Student: The target is a polymerase nucleotidyl transferase domain-containing protein from Geoalkalibacter, perhaps one domain of a longer chain. Enzymes of this family transfer a nucleotide onto a substrate. The binder is a 73-residue minibinder. Here are both chains.
Target: MTTKILDQSRPAKSILDCSKQEIEDFLREKLIRHGVKEAYIFGSYAQNKLTMWSDLDLLIVTESQQSFIERPRQFFDLLDLGIPIDILVYTPEEFQKLRHSDSGFWRSFQENHLRIL
Starting binder: QPPPDLVAQAQLDIEDDGRRRVVHLIILRDDRGRPTRILVFDLADPDDAELVRPDHPRFAVLLAGAERRRARR

Predicted complex (target, then binder):
């Protein structure tokens, strides 16, 4: 198998092409249909530091029997928005235990996030 | 489960054996930060995930592509 990366000078669709309201309404509608009751946007979106290359960083709290790295697949309908989304899925128990951890990720998350559900 | 900073994601346009695909990658690193696995999801058929290990020739290509894309963020 021969794989080539197809580089582009700009993304086909940028997070900047959508209003924050459009993004948040889209995410809420889809996540509610999934039965999700708790979700957060974090990263550059929450910090108001978006560029045309920014991903949407989404943390979902919901029950799952899948391994951590397999969990995002069930939410790939969110990618219908047309922009890249980094999807993290934690169970409620995991999130409760980890959200106040003294790590770079969790400190940054606690300082800057937007709860959307 | 791994800490969030040991799991990285990227979306790439690629060509596999002449076929164009849009893929979502999930890259797992060990606690030393070394990449150990890449899950590849074709967004046209995301139920058909592929696991790529470090000894596969595609691993370095996909990793480099993902790192370049993430560096633009």
């Amino acid at each position: 198998m021969t794989t080539k990366i197809l580089d582009q000078s700009r993304p086909a669709k940028s997070i900047l092409d959508c209003s924050k309201q459009e993004i948040e309404d889209f995410l809420r509608e889809k996540l509610i249909r999934h039965g999700v009751k708790e979700a957060y946007i974090f990263g550059s979106y929450a910090q108001n530091k978006l560029t045309m290359w920014s991903d949407l960083d989404l943390l979902i709290v919901t029950e799952s029997q899948q391994s951590f790295i397999e969990r995002p697949r069930q939410f790939f309908d969110l990618l219908d928005l047309g922009i890249p989304i980094d999807i993290l899925v934690y169970t409620p128990e995991e999130f409760q235990k980890l959200r106040h951890s003294d790590s770079g990720f969790w400190r940054s998350f606690q300082e800057n996030h937007l709860r959307i559900l | 489960q791994p800490p969030p900073d040991l799991v990285a994601q990227a979306q790439l346009d690629i060509e596999d054996d002449g076929r164009r695909r849009v893929v979502h990658l999930i890259i797992l690193r060990d606690d030393r930060g070394r990449p150990t696995r890449i899950l590849v999801f074709d967004l046209a058929d995301p139920d058909d995930a592929e696991l790529v290990r470090p000894d596969h020739p595609r691993f370095a290509v996909l990793l480099a592509g993902a790192e370049r894309r993430r560096a633009r963020r």
Where on the target does the binder sit?

Tutor: On a mixed surface. One part is greasy: target Phe68, Ile69, Pro72, Phe76 and Leu79, with Arg73 and Glu70 among them. Another is acidic: target Asp55, Asp57 and Asp86. The target's first residues, Met1 to Leu6, pair with the binder's strand 1. The binder's strands 2 and 3 lie over the greasy helix residues, and its helix 1 and C-terminal tail reach the acids. Every structure and every outcome here is computed; no binding has been measured.

Student: Round one pairs p.Gln9Met, in strand 1, with p.Arg73Gln, in the C-terminal tail. Do they make this a weaker binder of the target?

Tutor: Yes, a much weaker one, by prediction, so the start stays the running best. Gln9 lies against target Asp86 and Ile87 and hydrogen-bonds to the backbone of Ile87. Met9 also reaches Leu88 but loses that bond. Binder Arg73 forms salt bridges with target Asp57 and Asp86; Gln73 keeps only a hydrogen bond to Asp55 and some packing. Losing a positive charge beside acids is a likely cost, though the two edits can't be separated.

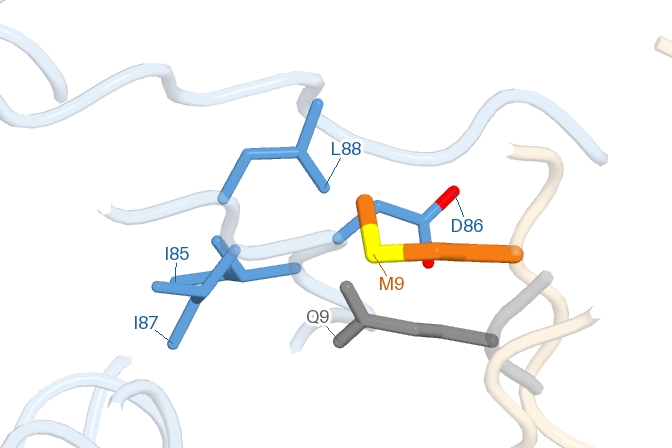
Close-up of p.Gln9Met, with the old side chain gray, the new one orange, and target residues Ile85, Asp86, Ile87 and Leu88 blue. Throughout, dashed lines are the polar contacts of just the one model drawn; the description keeps to bonds found in a majority of the models.

Student: Explain what p.Gln9Phe, with p.Phe41Gln in strand 3, does to the binding.

Tutor: It is predicted to impair it badly, and neither edit is kept. Phe9 still rests on target Asp86 and Ile87 but makes no hydrogen bond to Ile87. Phe41 sits against target Arg73 and Phe76; Gln41 holds on to Phe76 alone. A polar side chain probably suits that greasy spot less well, but this round doesn't show which edit does the harm.

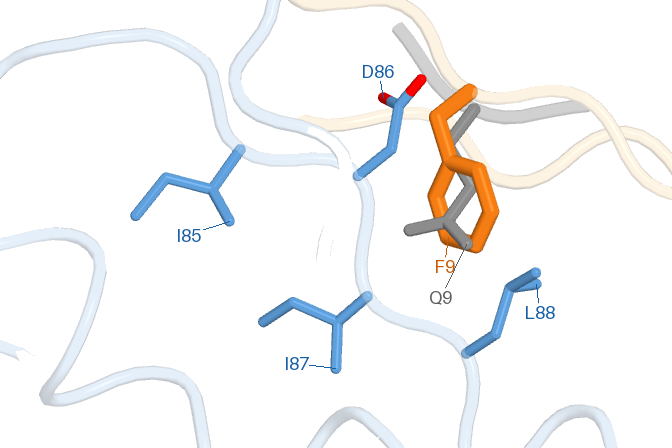
Close-up of p.Gln9Phe near target residues Ile85, Asp86, Ile87 and Leu88.

Student: Next come two strand 3 edits, p.Leu39Ile and p.Phe41Met. Is binding diminished?

Tutor: Yes, diminished, according to the model, and the running best is unchanged. Leu39 covers target Ile69, whereas Ile39 only grazes Ile69 and Glu70. Met41 keeps Phe76 but loses target Arg73. The binder's own Arg73, unedited, also drops its salt bridges with Asp57 and Asp86. Met is greasy but not aromatic, which may matter at 41.

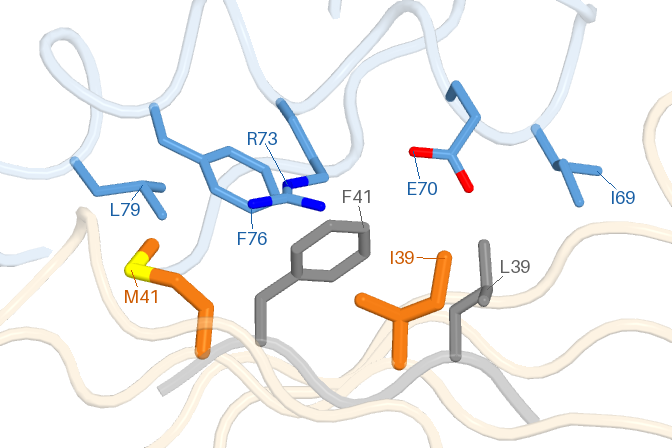
Close-up of p.Phe41Met and p.Leu39Ile near target residues Ile69, Glu70, Arg73, Phe76 and Leu79.

Student: Evaluate p.His24Leu, in strand 2, together with p.Arg73Glu in the tail: better, worse or equivalent?

Tutor: A far worse binder, as predicted, so both are dropped. Leu24 sits on target Phe76 just as His24 does. At 73 the change is drastic: an arginine bridged to target Asp57 and Asp86 becomes a glutamate close to Asp55 and Asp57. Like charges repel, so Glu73 is the likelier culprit, though the round doesn't isolate it.

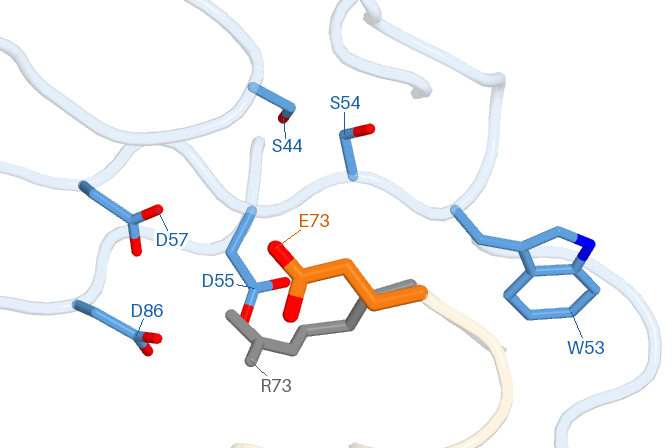
Close-up of p.Arg73Glu near target residues Ser44, Trp53, Ser54, Asp55, Asp57 and Asp86.

Student: Explain how p.Leu62His and p.Arg69Lys, both in helix 1, change binding.

Tutor: They leave it about as it is, by prediction, and the running best stands. Leu62 makes only slight contact with target Thr3 and Ile5, and His62 only slight contact with Thr3. Arg69 has more to lose: a hydrogen bond to the backbone of target Trp53 and a salt bridge with Asp55. Lys69 keeps neither. The contacts alone don't explain why that costs so little.

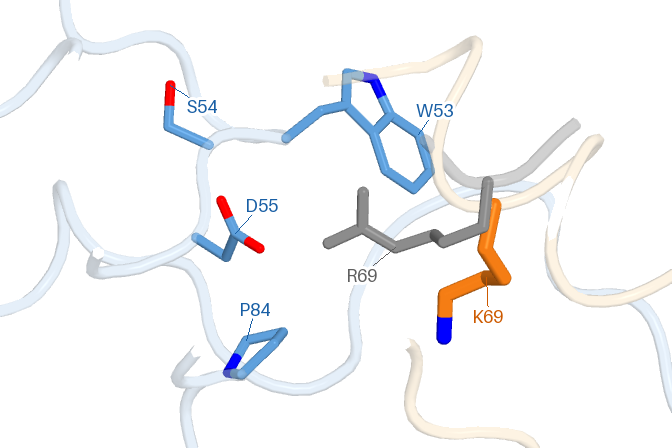
Close-up of p.Arg69Lys near target residues Trp53, Ser54, Asp55 and Pro84.

Student: Do p.His24Tyr, in strand 2, and p.Leu39Arg, in strand 3, make this a weaker binder?

Tutor: Not weaker; stronger, the model predicts. Both edits are carried forward in a new running best. Tyr24 stays on target Phe76, as His24 did, and adds a hydrogen bond to the backbone of Ile87. Arg39 stays on Ile69, as Leu39 did, and adds a salt bridge with Glu70. Each edit keeps a greasy contact and gains a polar one, which plausibly helps, but the credit is shared.

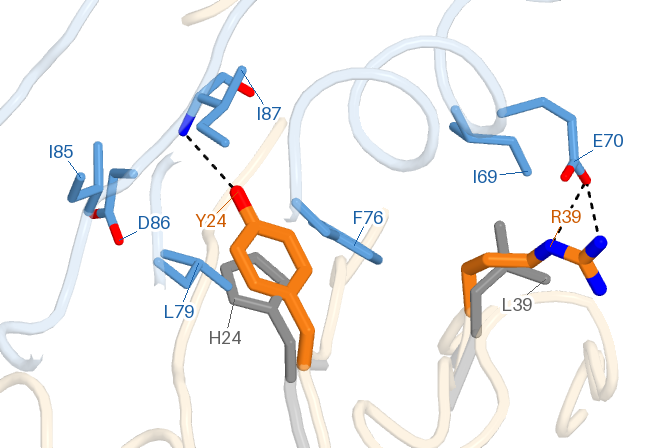
Close-up of p.His24Tyr and p.Leu39Arg near target residues Ile69, Glu70, Phe76, Leu79, Ile85, Asp86 and Ile87.

Student: On that design, explain what p.Phe41His and p.Ala49Gly, the second in a loop, do to binding.

Tutor: They are predicted to impair it, so neither is kept. In the running best, Phe41 touches target Glu70, Arg73 and Phe76; His41 loses Glu70. Ala49 has only a faint contact with target Arg73, and Gly49 has none. Histidine is smaller and more polar than phenylalanine, so it may fill this spot less well.

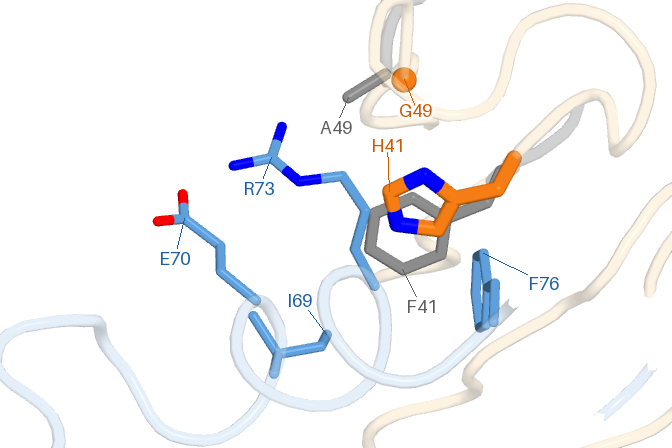
Close-up of p.Phe41His and p.Ala49Gly near target residues Ile69, Glu70, Arg73 and Phe76.

Student: Is binding diminished with p.Phe41Asn and, in helix 1, p.Arg58Lys?

Tutor: Yes, it is expected to be weaker, and the running best holds. Asn41 keeps only Phe76 of Phe41's three target contacts. Arg58 lies on target Met1 and hydrogen-bonds to Thr3, while Lys58 just skims Thr3. A small polar residue at 41 covers less greasy surface, a probable cause, but the loss at 58 could contribute.

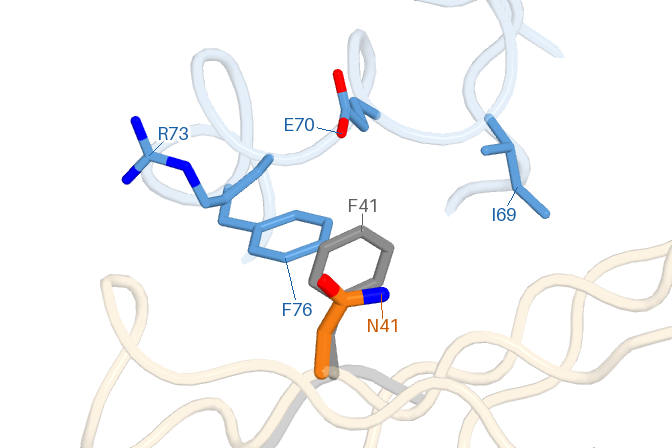
Close-up of p.Phe41Asn near target residues Ile69, Glu70, Arg73 and Phe76.

Student: Evaluate p.Pro2Ile, near the N-terminus, with p.Ile26Tyr in strand 2: better, worse or equivalent?

Tutor: Roughly equivalent, by prediction, so the running best doesn't move. Ile2 stays on target Phe68, and its backbone gains a hydrogen bond to Tyr90. Tyr26 keeps Ile69 and Pro72, adds Phe68, and hydrogen-bonds to the backbone of Ile87. These extra contacts bring no predicted gain. Gln1 loses Phe68 and Gln11 loses a hydrogen bond to the backbone of Ile85, which may offset them.

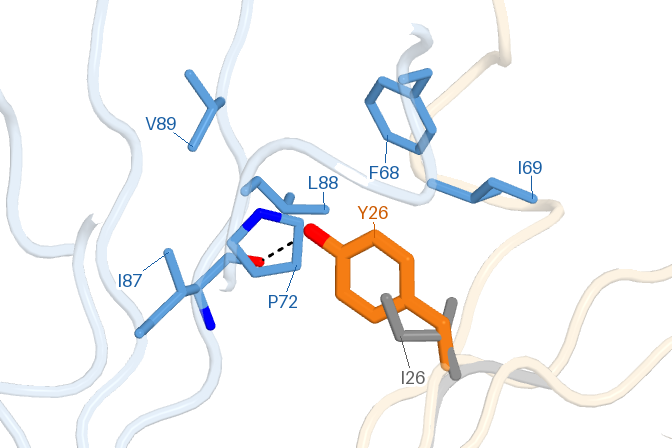
Close-up of p.Ile26Tyr near target residues Phe68, Ile69, Pro72, Ile87, Leu88 and Val89.

Student: Explain how p.Arg69Tyr and p.Arg73Tyr change binding.

Tutor: They erode it severely, the model predicts, and both are discarded. Arg69 bridges to target Asp55 and hydrogen-bonds to the backbone of Trp53; Tyr69 moves to Pro11. Binder Arg73 bridges to Asp55, Asp57 and Asp86; Tyr73 rests on Trp53 instead. Tyrosine carries no positive charge to answer the acids, the probable reason. Since Lys69 cost little earlier, position 73 looks the more sensitive.

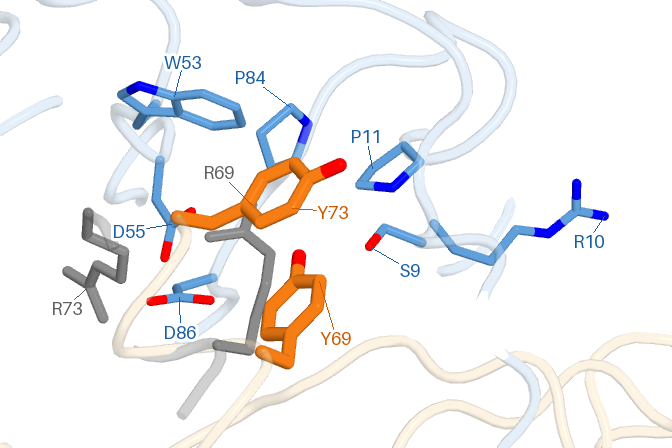
Close-up of p.Arg73Tyr and p.Arg69Tyr near target residues Ser9, Arg10, Pro11, Trp53, Asp55, Pro84 and Asp86.

Student: Would p.Arg69His and p.Arg70Trp, neighbors in helix 1, give a weaker binder?

Tutor: Not weaker, just about equivalent, by prediction; the running best stays. His69 swaps Arg69's salt bridge with target Asp55 for a hydrogen bond and lets go of Trp53. Arg70 has a salt bridge with Asp86, and Trp70 finds no lasting partner on the target. Binder Arg73 is still present, which may be why these losses are tolerated.

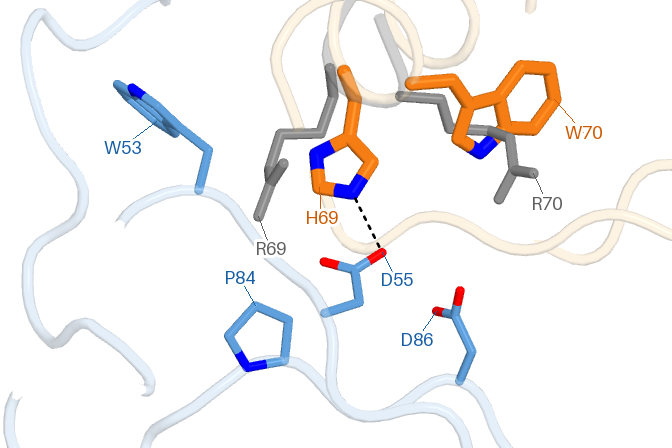
Close-up of p.Arg69His and p.Arg70Trp near target residues Trp53, Asp55, Pro84 and Asp86.

Student: Explain what p.Pro4Glu, in the N-terminal loop, and p.Gln9Trp, in strand 1, do to binding.

Tutor: They are predicted to impair it, so neither goes forward. Pro4 nestles against target Phe105 and Trp106; Glu4 makes only light contact with Ser101, Ser103 and Phe105. Trp9 loses the hydrogen bond to the backbone of Ile87 and hardly meets Asp86. A charged side chain is a poor match for two aromatics, a plausible part of the loss, with Trp9 perhaps another.

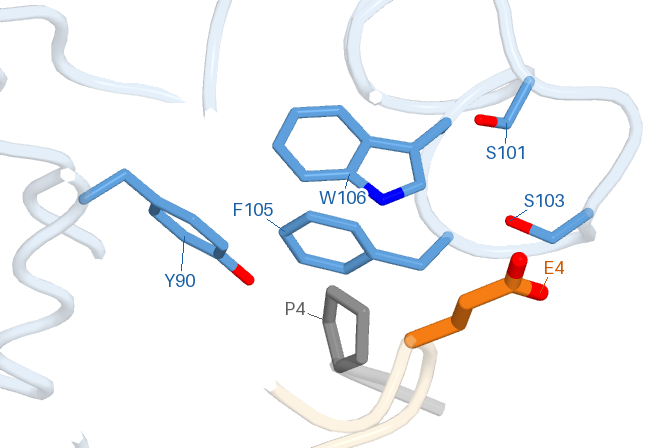
Close-up of p.Pro4Glu near target residues Tyr90, Ser101, Ser103, Phe105 and Trp106.

Student: Is binding diminished by p.Asp13Glu, in strand 1, and p.Arg68Glu, in helix 1?

Tutor: No, it is predicted to be essentially undiminished, though not improved, so the running best remains. Position 13 pairs backbone to backbone with target Leu6, and Glu13 keeps that while also leaning on the Leu6 side chain. Arg68 gives up a salt bridge with target Asp7, and Glu68 makes no stable contact. That bridge apparently matters little here, unless a gain at 13 hides its loss.

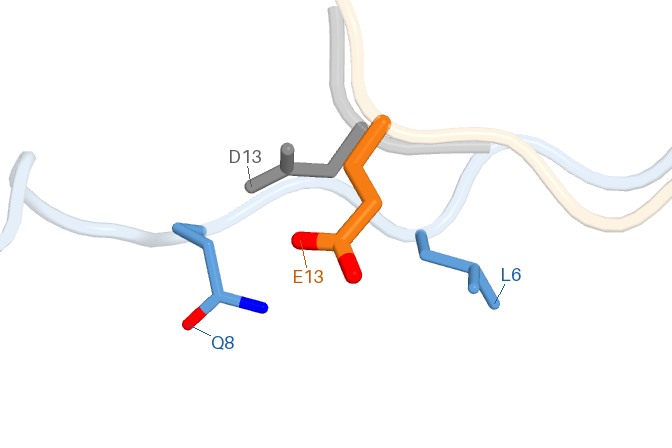
Close-up of p.Asp13Glu near target residues Leu6 and Gln8.

Student: Evaluate p.Pro46Phe, in a loop, with p.Arg69Phe in helix 1: better, worse or equivalent?

Tutor: A worse binder, as modelled, and the running best is kept. Phe46 touches the same target residues as Pro46, Arg73 and Phe76. Phe69 gives up Asp55 and the backbone of Trp53 and settles on Pro84. Yet Lys69 lost those same two contacts at little cost, so the contacts don't settle what goes wrong.

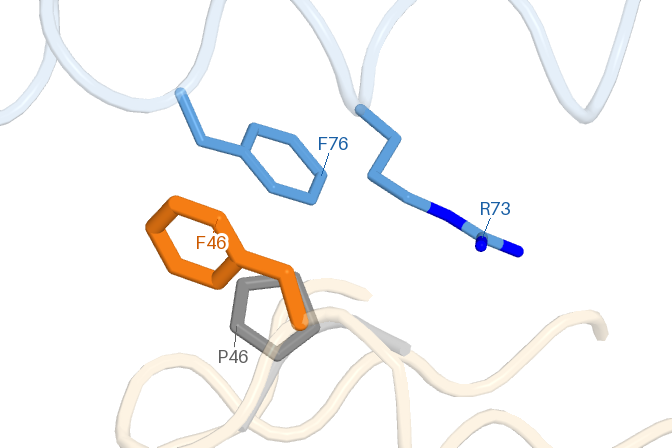
Close-up of p.Pro46Phe near target residues Arg73 and Phe76.

Student: Explain how p.Asp17Glu, in the loop after strand 1, and p.Arg39Asp, in strand 3, change binding.

Tutor: They erode it, by prediction, and are set aside. Glu17 keeps target Met1 and the backbone pairing with Thr2 but loses its side chain's hydrogen bond to the Thr2 backbone. Asp39 loses the salt bridge with Glu70 and only grazes Ile69. A negative charge near Glu70 is a likely problem, though Glu17 may share the blame.

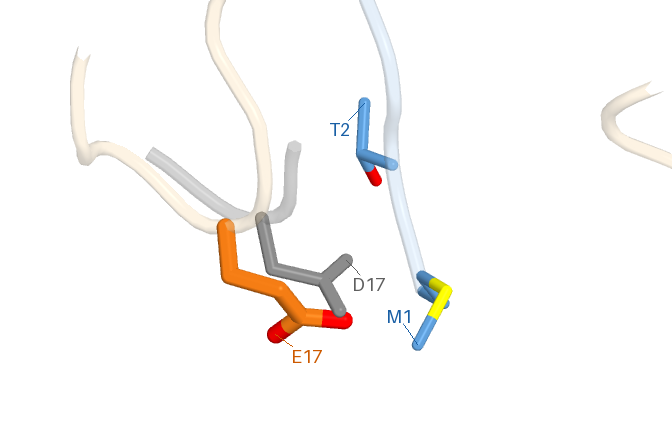
Close-up of p.Asp17Glu near target residues Met1 and Thr2.

Student: Now p.Gln9Phe again, this time with p.Asp13Ala, both in strand 1. Is this a weaker binder?

Tutor: Not weaker; stronger, the model predicts. Both edits are carried forward, joining Tyr24 and Arg39 in the running best. Phe9 gives up the hydrogen bond to the Ile87 backbone but spreads over target Asp86, Ile87 and Leu88. Ala13 keeps the backbone pairing with Leu6 and also touches its side chain. More greasy contact may explain the gain, which the two edits share. Phe9 itself also appeared in the poor round with Gln41, so its partner matters.

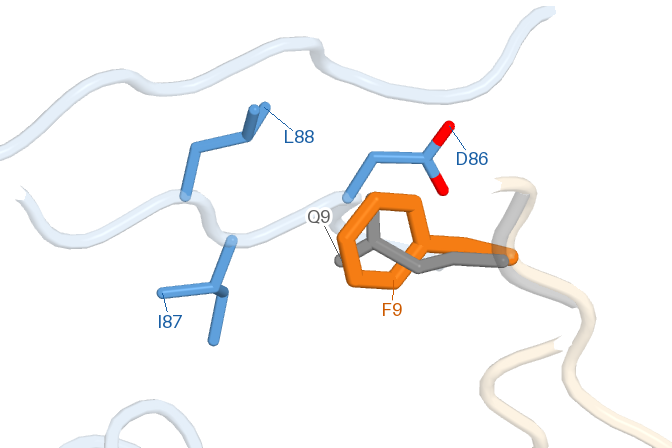
Close-up of p.Gln9Phe near target residues Asp86, Ile87 and Leu88.

Student: Explain what p.Asp16Glu, in strand 1, and p.Phe41Trp, in strand 3, do to binding.

Tutor: They leave it about unchanged, by prediction, so they are not adopted. Glu16 keeps the hydrogen bond to target Thr3 and adds contact with Met1. Trp41 holds all three of Phe41's partners, Glu70, Arg73 and Phe76, as a large aromatic plausibly can. Nearby, Asp17 loses its hydrogen bonds with Thr2, which may cancel any benefit.

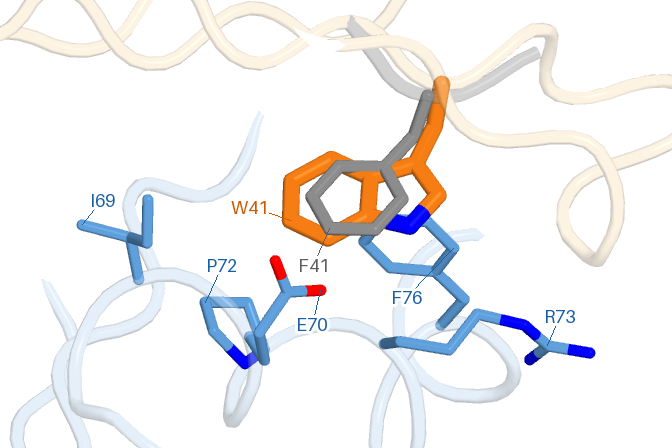
Close-up of p.Phe41Trp near target residues Ile69, Glu70, Pro72, Arg73 and Phe76.

Student: Is binding diminished with p.Phe41Gln and, in helix 1, p.Arg68Ala?

Tutor: Yes, greatly diminished, the model predicts, and the running best stands. Gln41 keeps target Arg73 and Phe76 but loses Glu70. Around it, Arg39 loses its salt bridge with Glu70, and Pro46 comes away from Arg73 and Phe76. Arg68 had only a faint contact with Ile5, so Gln41 is the likelier cause: a polar side chain in a greasy spot.

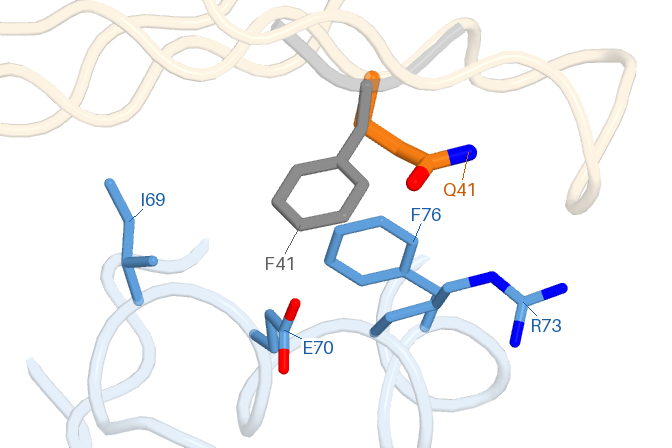
Close-up of p.Phe41Gln near target residues Ile69, Glu70, Arg73 and Phe76.

Student: Which design comes out best overall?

Tutor: The one carrying p.Gln9Phe, p.Asp13Ala, p.His24Tyr and p.Leu39Arg, predicted to bind far better than the start.
Final binder: QPPPDLVAFAQLAIEDDGRRRVVYLIILRDDRGRPTRIRVFDLADPDDAELVRPDHPRFAVLLAGAERRRARR

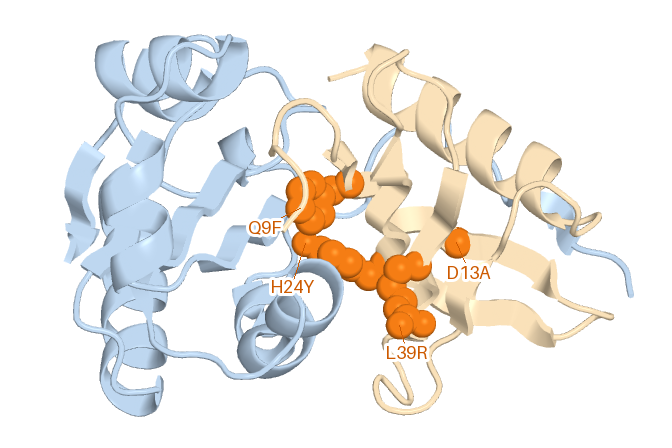
The whole final complex, with the target pale blue, the binder pale orange, and the side chains that differ from the start shown as orange spheres.

Student: So what does this target want from a binder?

Tutor: The predictions favor three things. First, a positive charge at binder position 73, facing target Asp55, Asp57 and Asp86. Gln, Glu and Tyr there all came with large predicted losses, each alongside another edit. Positions 69 and 70 seem more forgiving: Lys69 and His69 cost little, but Tyr69 and Phe69 appeared in weaker designs.

Second, a large aromatic at 41, over target Glu70, Arg73 and Phe76. Phe and Trp hold up; Met, His, Asn and Gln all sat in weaker designs, with Gln in two of the poorest. At the edge of this patch, position 39 favors Arg, which can cover Ile69 and pair with Glu70, while Ile and Asp fared worse in their pairs. Tyr24 fits beside it, touching Phe76 and bonding to the neighboring strand's backbone, although its gain came jointly with Arg39.

Third, a strand 1 that keeps its backbone pairing with the target's first residues. Phe9 and Ala13 improved the prediction together, so neither can claim the gain alone, and Met9 and Trp9 came in losing pairs. Keeping Pro4 against Phe105 and Trp106 also looks sensible, though Glu4 was tested only alongside Trp9.

What to avoid, then, is negative or neutral side chains at 73, small or polar ones at 41, and an acid at 39 near Glu70. Extra contacts are no guarantee either: Tyr26 gained several with no predicted benefit. Whether any of these designs truly binds remains unknown.